The nanobody covered a largely helical surface of Zeta toxin from Alphaproteobacteria, where exposed aromatic and methionine side chains lay among charged and polar ones. All structures and binding outcomes described here were computed, and none was measured.

Target sequence: MAEAAFHLICGSTGAGKSTYAQALASDLGGLYFAIDRWMVTLFWQDSPQPIEFDWTMARIDRCEAMIFETAKQAVSIGVPAILDLGFTKSAHRQKFAKLAAEAQIPVVLHVLDVPVEERWARVEGRNANKGDTYAMEVDRSMFDFVETMWELPDAVEMNALNGLLVRA

Starting nanobody: QVQLQESGGGLVQAGGSLRLSCAASAAISFRFSMGWYRQAPGKERAAAAAASSGGNTYAADSVKGRFTISRDNAKNTVYLQMNSLKPEDTAVYYCAASIGAFAGGFYWGQGTQVTVSS

Numbering ran sequentially along each chain, without an antibody scheme. Every mutation was in the binder and was judged against the baseline, the best design up to that point.

## Variant 1

A50I with N56R, both in CDR2, was strongly disfavored by the calculation. A50 had rested against target F145, and N56 had hydrogen-bonded to the backbone of target T148 and W150. The variant could not be placed reliably. Either larger side chain may have crowded the interface.

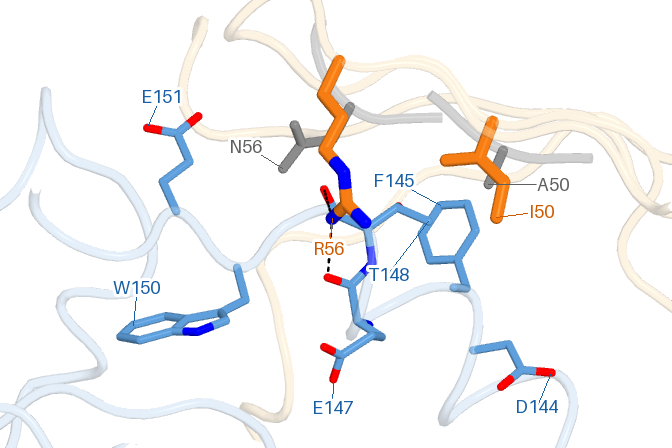
A50I and N56R near target F145, T148 and W150, with old side chains gray, new ones orange and target residues blue. In every panel, a dashed line is a polar contact in that particular model; the text counts only contacts that most of the models share.

## Variant 2

N56R with Y58L came out far behind in the prediction. This pair replaced the same hydrogen-bonding asparagine and the CDR2 tyrosine lying against target D144. No dependable pose emerged. The recurrence of N56R cast suspicion on it without isolating its effect.

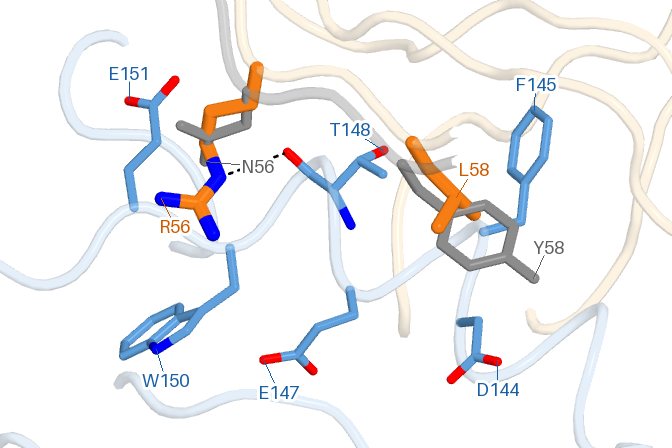
N56R and Y58L near target D144, T148 and W150.

## Variant 3

S52D with Y58Q was predicted to bind much worse. S52, in CDR2, had hydrogen-bonded to the backbone of target T148. The new pose was uncertain, but aspartate would be unable to donate to a backbone carbonyl, and glutamine lacked the ring that had met target D144.

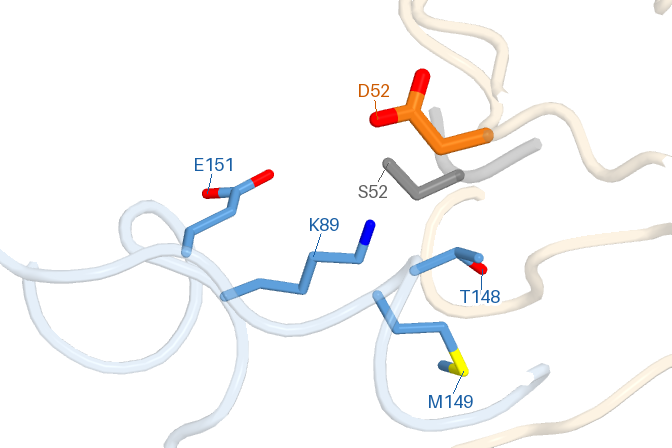
S52D near target K89, T148, M149 and E151.

## Variant 4

A101V, in CDR3, gave a predicted gain. Alanine had made no consistent contact, whereas valine reached target V138, probably burying more nonpolar surface. This variant became the baseline.

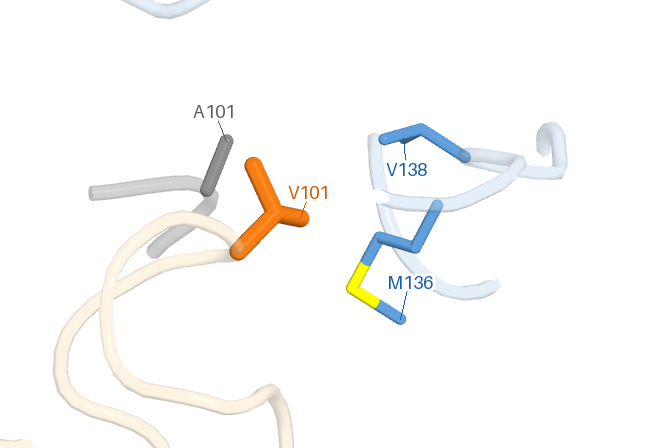
A101V near target M136 and V138.

## Variant 5

I99P, also in CDR3, was predicted to destabilize the complex greatly. Isoleucine had leaned on target M57, while proline only grazed target M149. A new salt bridge from binder R31 to target D61 did not compensate. Proline's rigid ring and missing amide hydrogen may have distorted the loop.

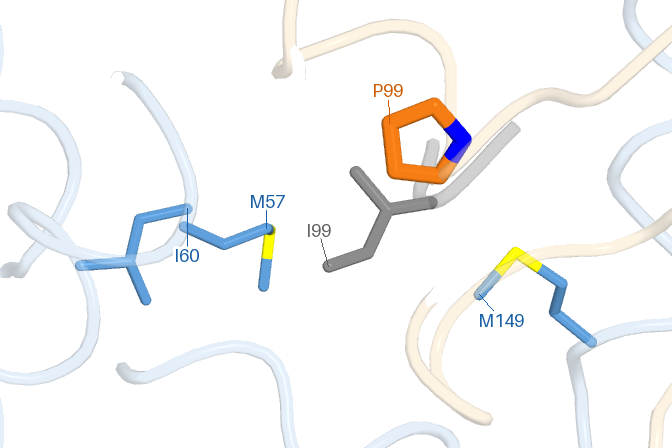
I99P near target M57, I60 and M149.

## Variant 6

R31V with Y58S produced a large predicted loss. R31, in CDR1, had formed a salt bridge with target E64, despite lying near the like-charged target K95. Valine could not keep that bridge, and serine removed the ring beside target D144. Without a reliable pose, the two effects remained unresolved.

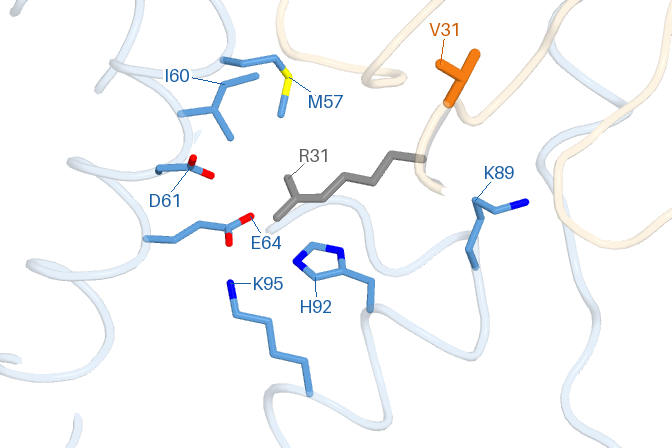
R31V near target E64 and K95, with the variant laid onto the earlier design's pose.

## Variant 7

S33A with G100D was favored by the calculation. In CDR1, position 33 gave up a hydrogen bond to target T148 but kept target F145 and added M149, nonpolar neighbors suited to alanine. In CDR3, aspartate settled against target T88 and M149, where glycine had made only faint contact. Binder Q3 also took over N-terminal contacts with target E52 and F53. Both mutations entered the baseline, their contributions unseparated.

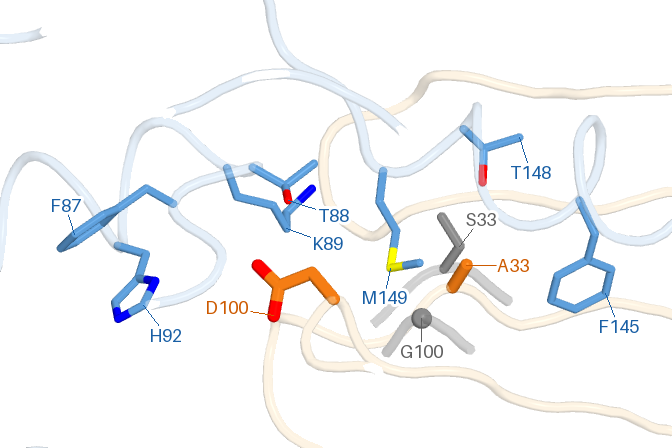
S33A and G100D near target T88, F145, T148 and M149.

## Variant 8

The calculation heavily disfavored F32L with A97P. F32, in CDR1, had lain against target F53 and M57, and A97, in CDR3, had also touched that phenylalanine. The binding geometry became uncertain, perhaps because both supports for this hydrophobic patch changed together.

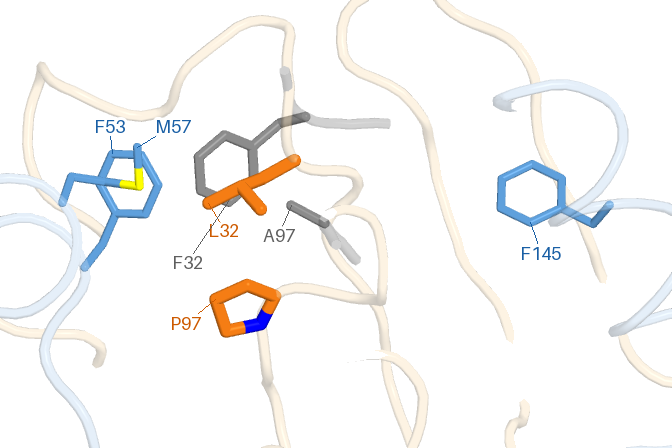
F32L and A97P near target F53 and M57.

## Variant 9

S52T alone came out far behind in the prediction, with no trustworthy pose. Serine had fitted against target T148 and M149 while hydrogen-bonding to the backbone of the former. Threonine retained a hydroxyl, so the result suggested too little room for its added methyl group.

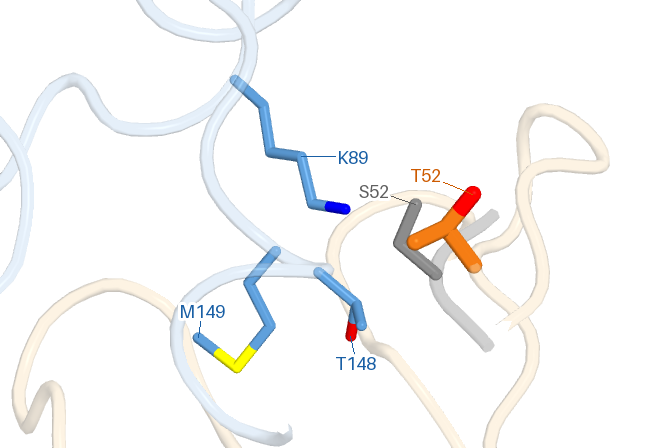
S52T near target K89, T148 and M149.

## Variant 10

I99N with G105I, both in CDR3, was predicted to bind better. Asparagine gave up target M57 and only brushed target T56, I60 and M149. Isoleucine engaged target W44 and M136, where glycine had merely skimmed target I51. Binder Q3, R31 and Y37 gained hydrogen bonds, while the CDR3 backbone lost those to target D36. The added hydrophobic contact was a plausible but unisolated cause. Both mutations were carried forward.

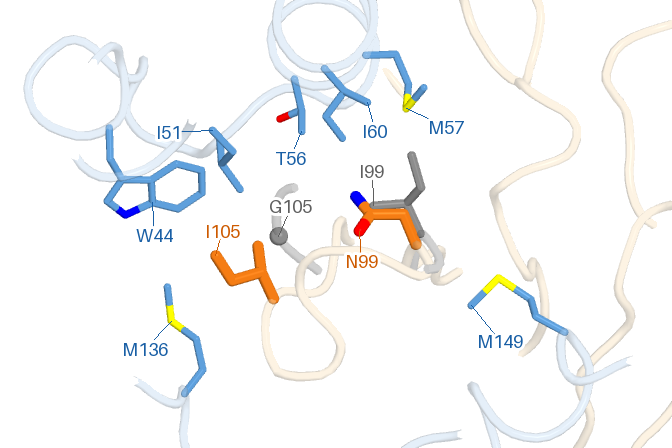
I99N and G105I near target W44, M57 and M136.

## Variant 11

A large predicted loss followed F32Y with F102L. Tyrosine kept target F53 but lost M57. F102, in CDR3, had nestled among target D36, M39, V40, W44 and M136, whereas leucine touched only target I60. Either change could have loosened the hydrophobic packing.

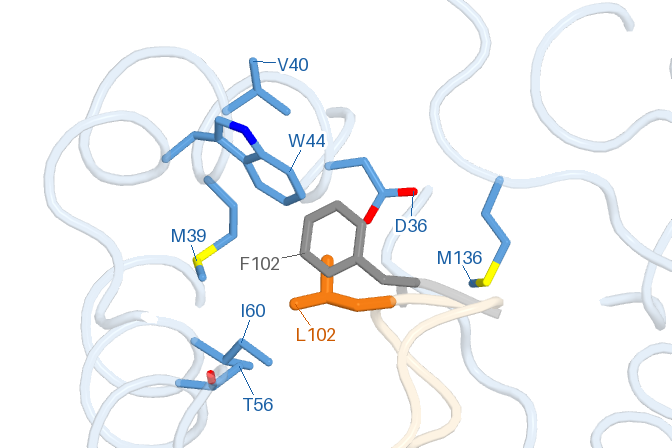
F102L near target D36, M39, V40, W44, I60 and M136.

## Variant 12

S52G was predicted to bind worse. Glycine hydrogen-bonded to target T148 through its backbone but lost serine's bond to target K89 and its packing against target T148 and M149. Binder N56 also lost its bond to target T148. Taken with the aspartate and threonine variants, this suggested a site needing a small, unbranched hydroxyl side chain.

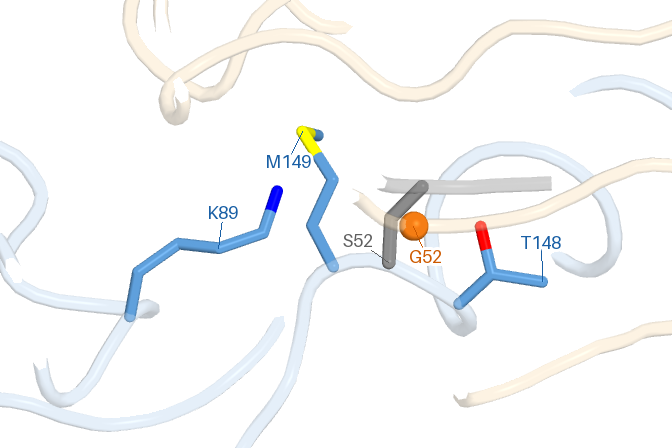
S52G near target K89, T148 and M149.

## Variant 13

G54A with A96V was strongly disfavored by the calculation. Position 54, in CDR2, stayed at the interface's edge near target E151, and position 96, in CDR3, still met target F145. Hydrogen bonds from binder Q3 and S52 disappeared, but the local contacts did little to explain so large a loss.

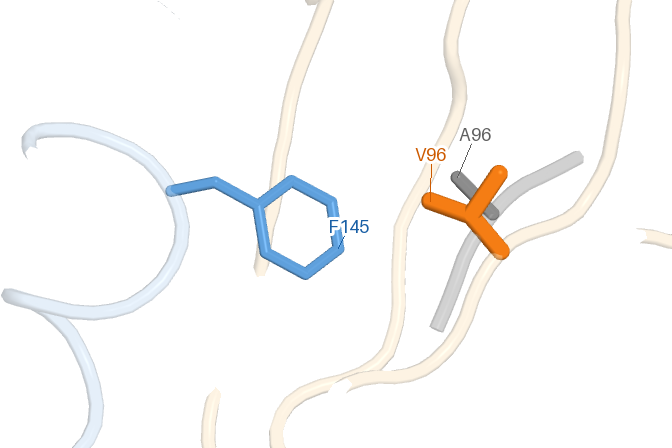
A96V beside target F145.

## Variant 14

S98A, in CDR3, left predicted binding essentially unchanged. Alanine sat against target F145, which serine had only grazed, while binder Q3 and S52 lost hydrogen bonds. The hydroxyl appeared dispensable, but the baseline kept serine.

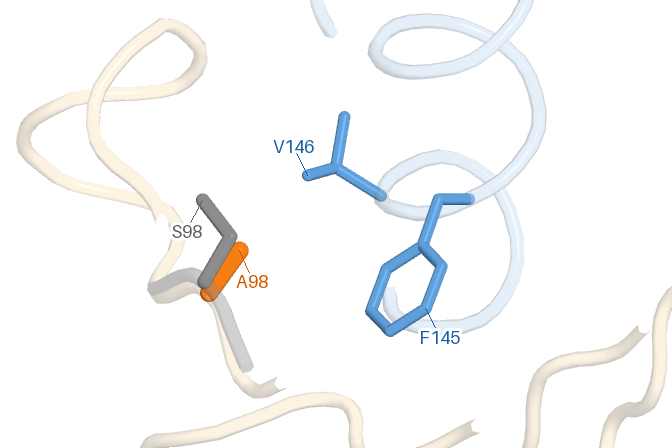
S98A near target F145 and V146.

## Variant 15

G54D with Y58I was predicted to destabilize the complex substantially. Aspartate gained a salt bridge to target K89 but approached the like-charged target E151. Isoleucine contacted target D144 and T148, and binder N56 lost its bond to the backbone of target W150. As with G54A, the turn may have needed glycine's flexibility, although neither substitution was tested alone.

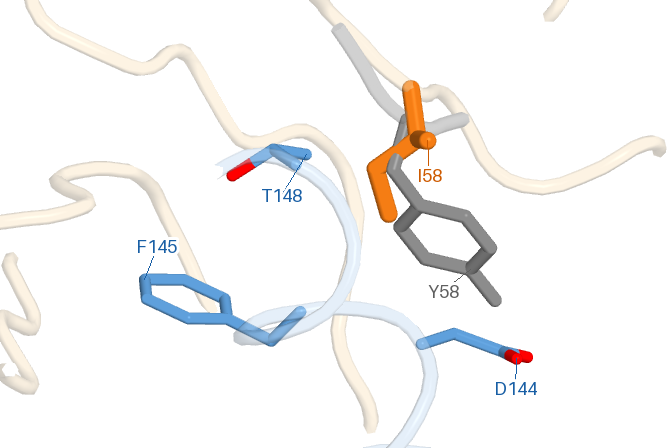
Y58I near target D144, F145 and T148.

## Variant 16

F32L on its own came out far behind in the prediction. Leucine held target F53 but, like tyrosine earlier, lost target M57, and binder Q3 slipped off target E52 and F53. Phenylalanine's size and wholly nonpolar ring seemed best suited to spanning this patch.

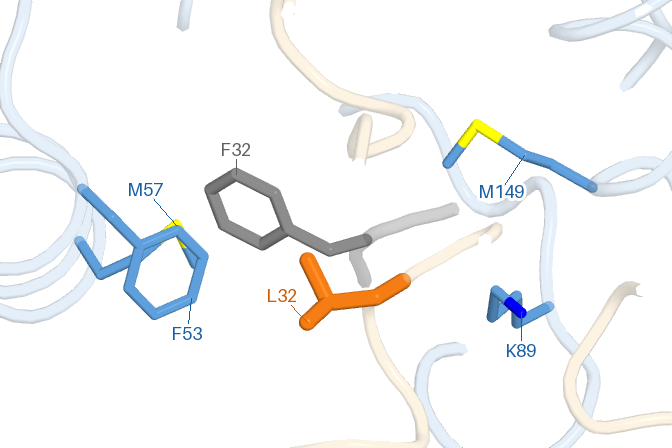
F32L near target F53 and M57.

## Variant 17

F30L with F102Y gave a predicted loss. F30, in CDR1, had rested on target K89 and H92, whereas leucine scarcely reached the lysine. Tyrosine hydrogen-bonded to the backbone of target D36 and kept M39, but lost target V40, W44 and M136. The new bond apparently did not repay the packing lost at both positions.

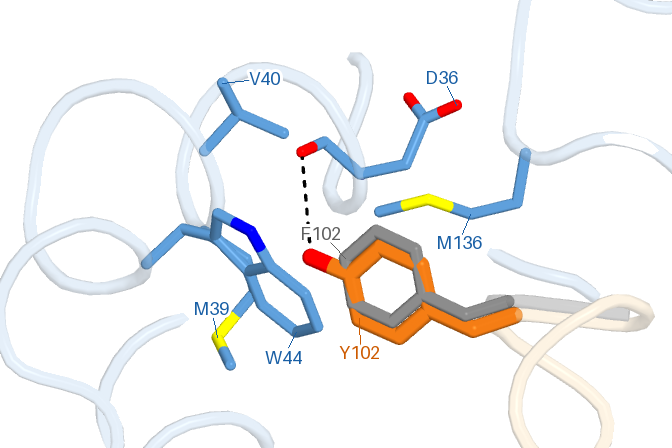
F102Y near target D36, M39, V40, W44 and M136.

## What the predictions favored

The best design was variant 10, carrying S33A, I99N, G100D, A101V and G105I. It was predicted to bind far better than the starting nanobody, with a confidently modelled interface. By this stage, binder V101 lay against target I35, D36 and I60.

Final nanobody: QVQLQESGGGLVQAGGSLRLSCAASAAISFRFAMGWYRQAPGKERAAAAAASSGGNTYAADSVKGRFTISRDNAKNTVYLQMNSLKPEDTAVYYCAASNDVFAGIFYWGQGTQVTVSS

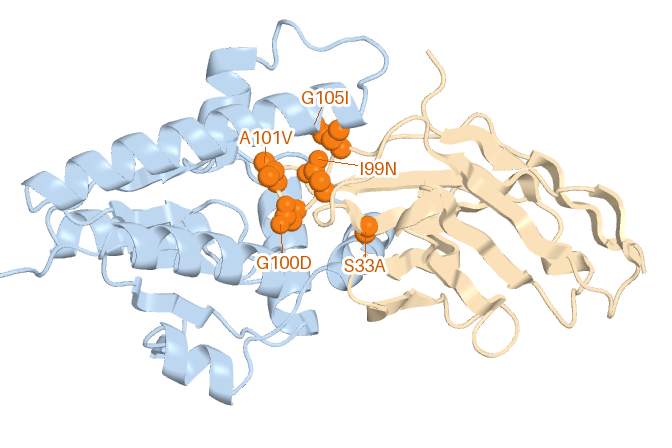
The whole final complex, with the target pale blue, the binder pale orange and side chains that differ from the start as orange spheres.

The predictions favored a binder that covered the target's hydrophobic patches with closely fitting side chains. Binder F32 spanned target F53 and M57, with Y107 also meeting the phenylalanine. Binder F102 and I105 covered target W44 and M136, and V101 added nonpolar bulk nearby. Around target F145, the binder combined alanines at 33, 50 and 96 with aromatic Y37 and F106.

At the polar edges, the favored design kept binder S52 and N56 bonded to the backbone around target T148, binder R31 paired with target E64, and binder D100 bonded to target T88.

The clearest changes to avoid were leucine at 32, proline at 99, and threonine or glycine at 52. Replacing binder F30, R31, A50, G54, N56, Y58, A96, A97 or F102 was also disfavored, though only in paired mutations. Overall, the calculation favored extending CDR3 onto uncovered nonpolar surface while preserving the existing aromatic contacts and the tight fit of CDR2.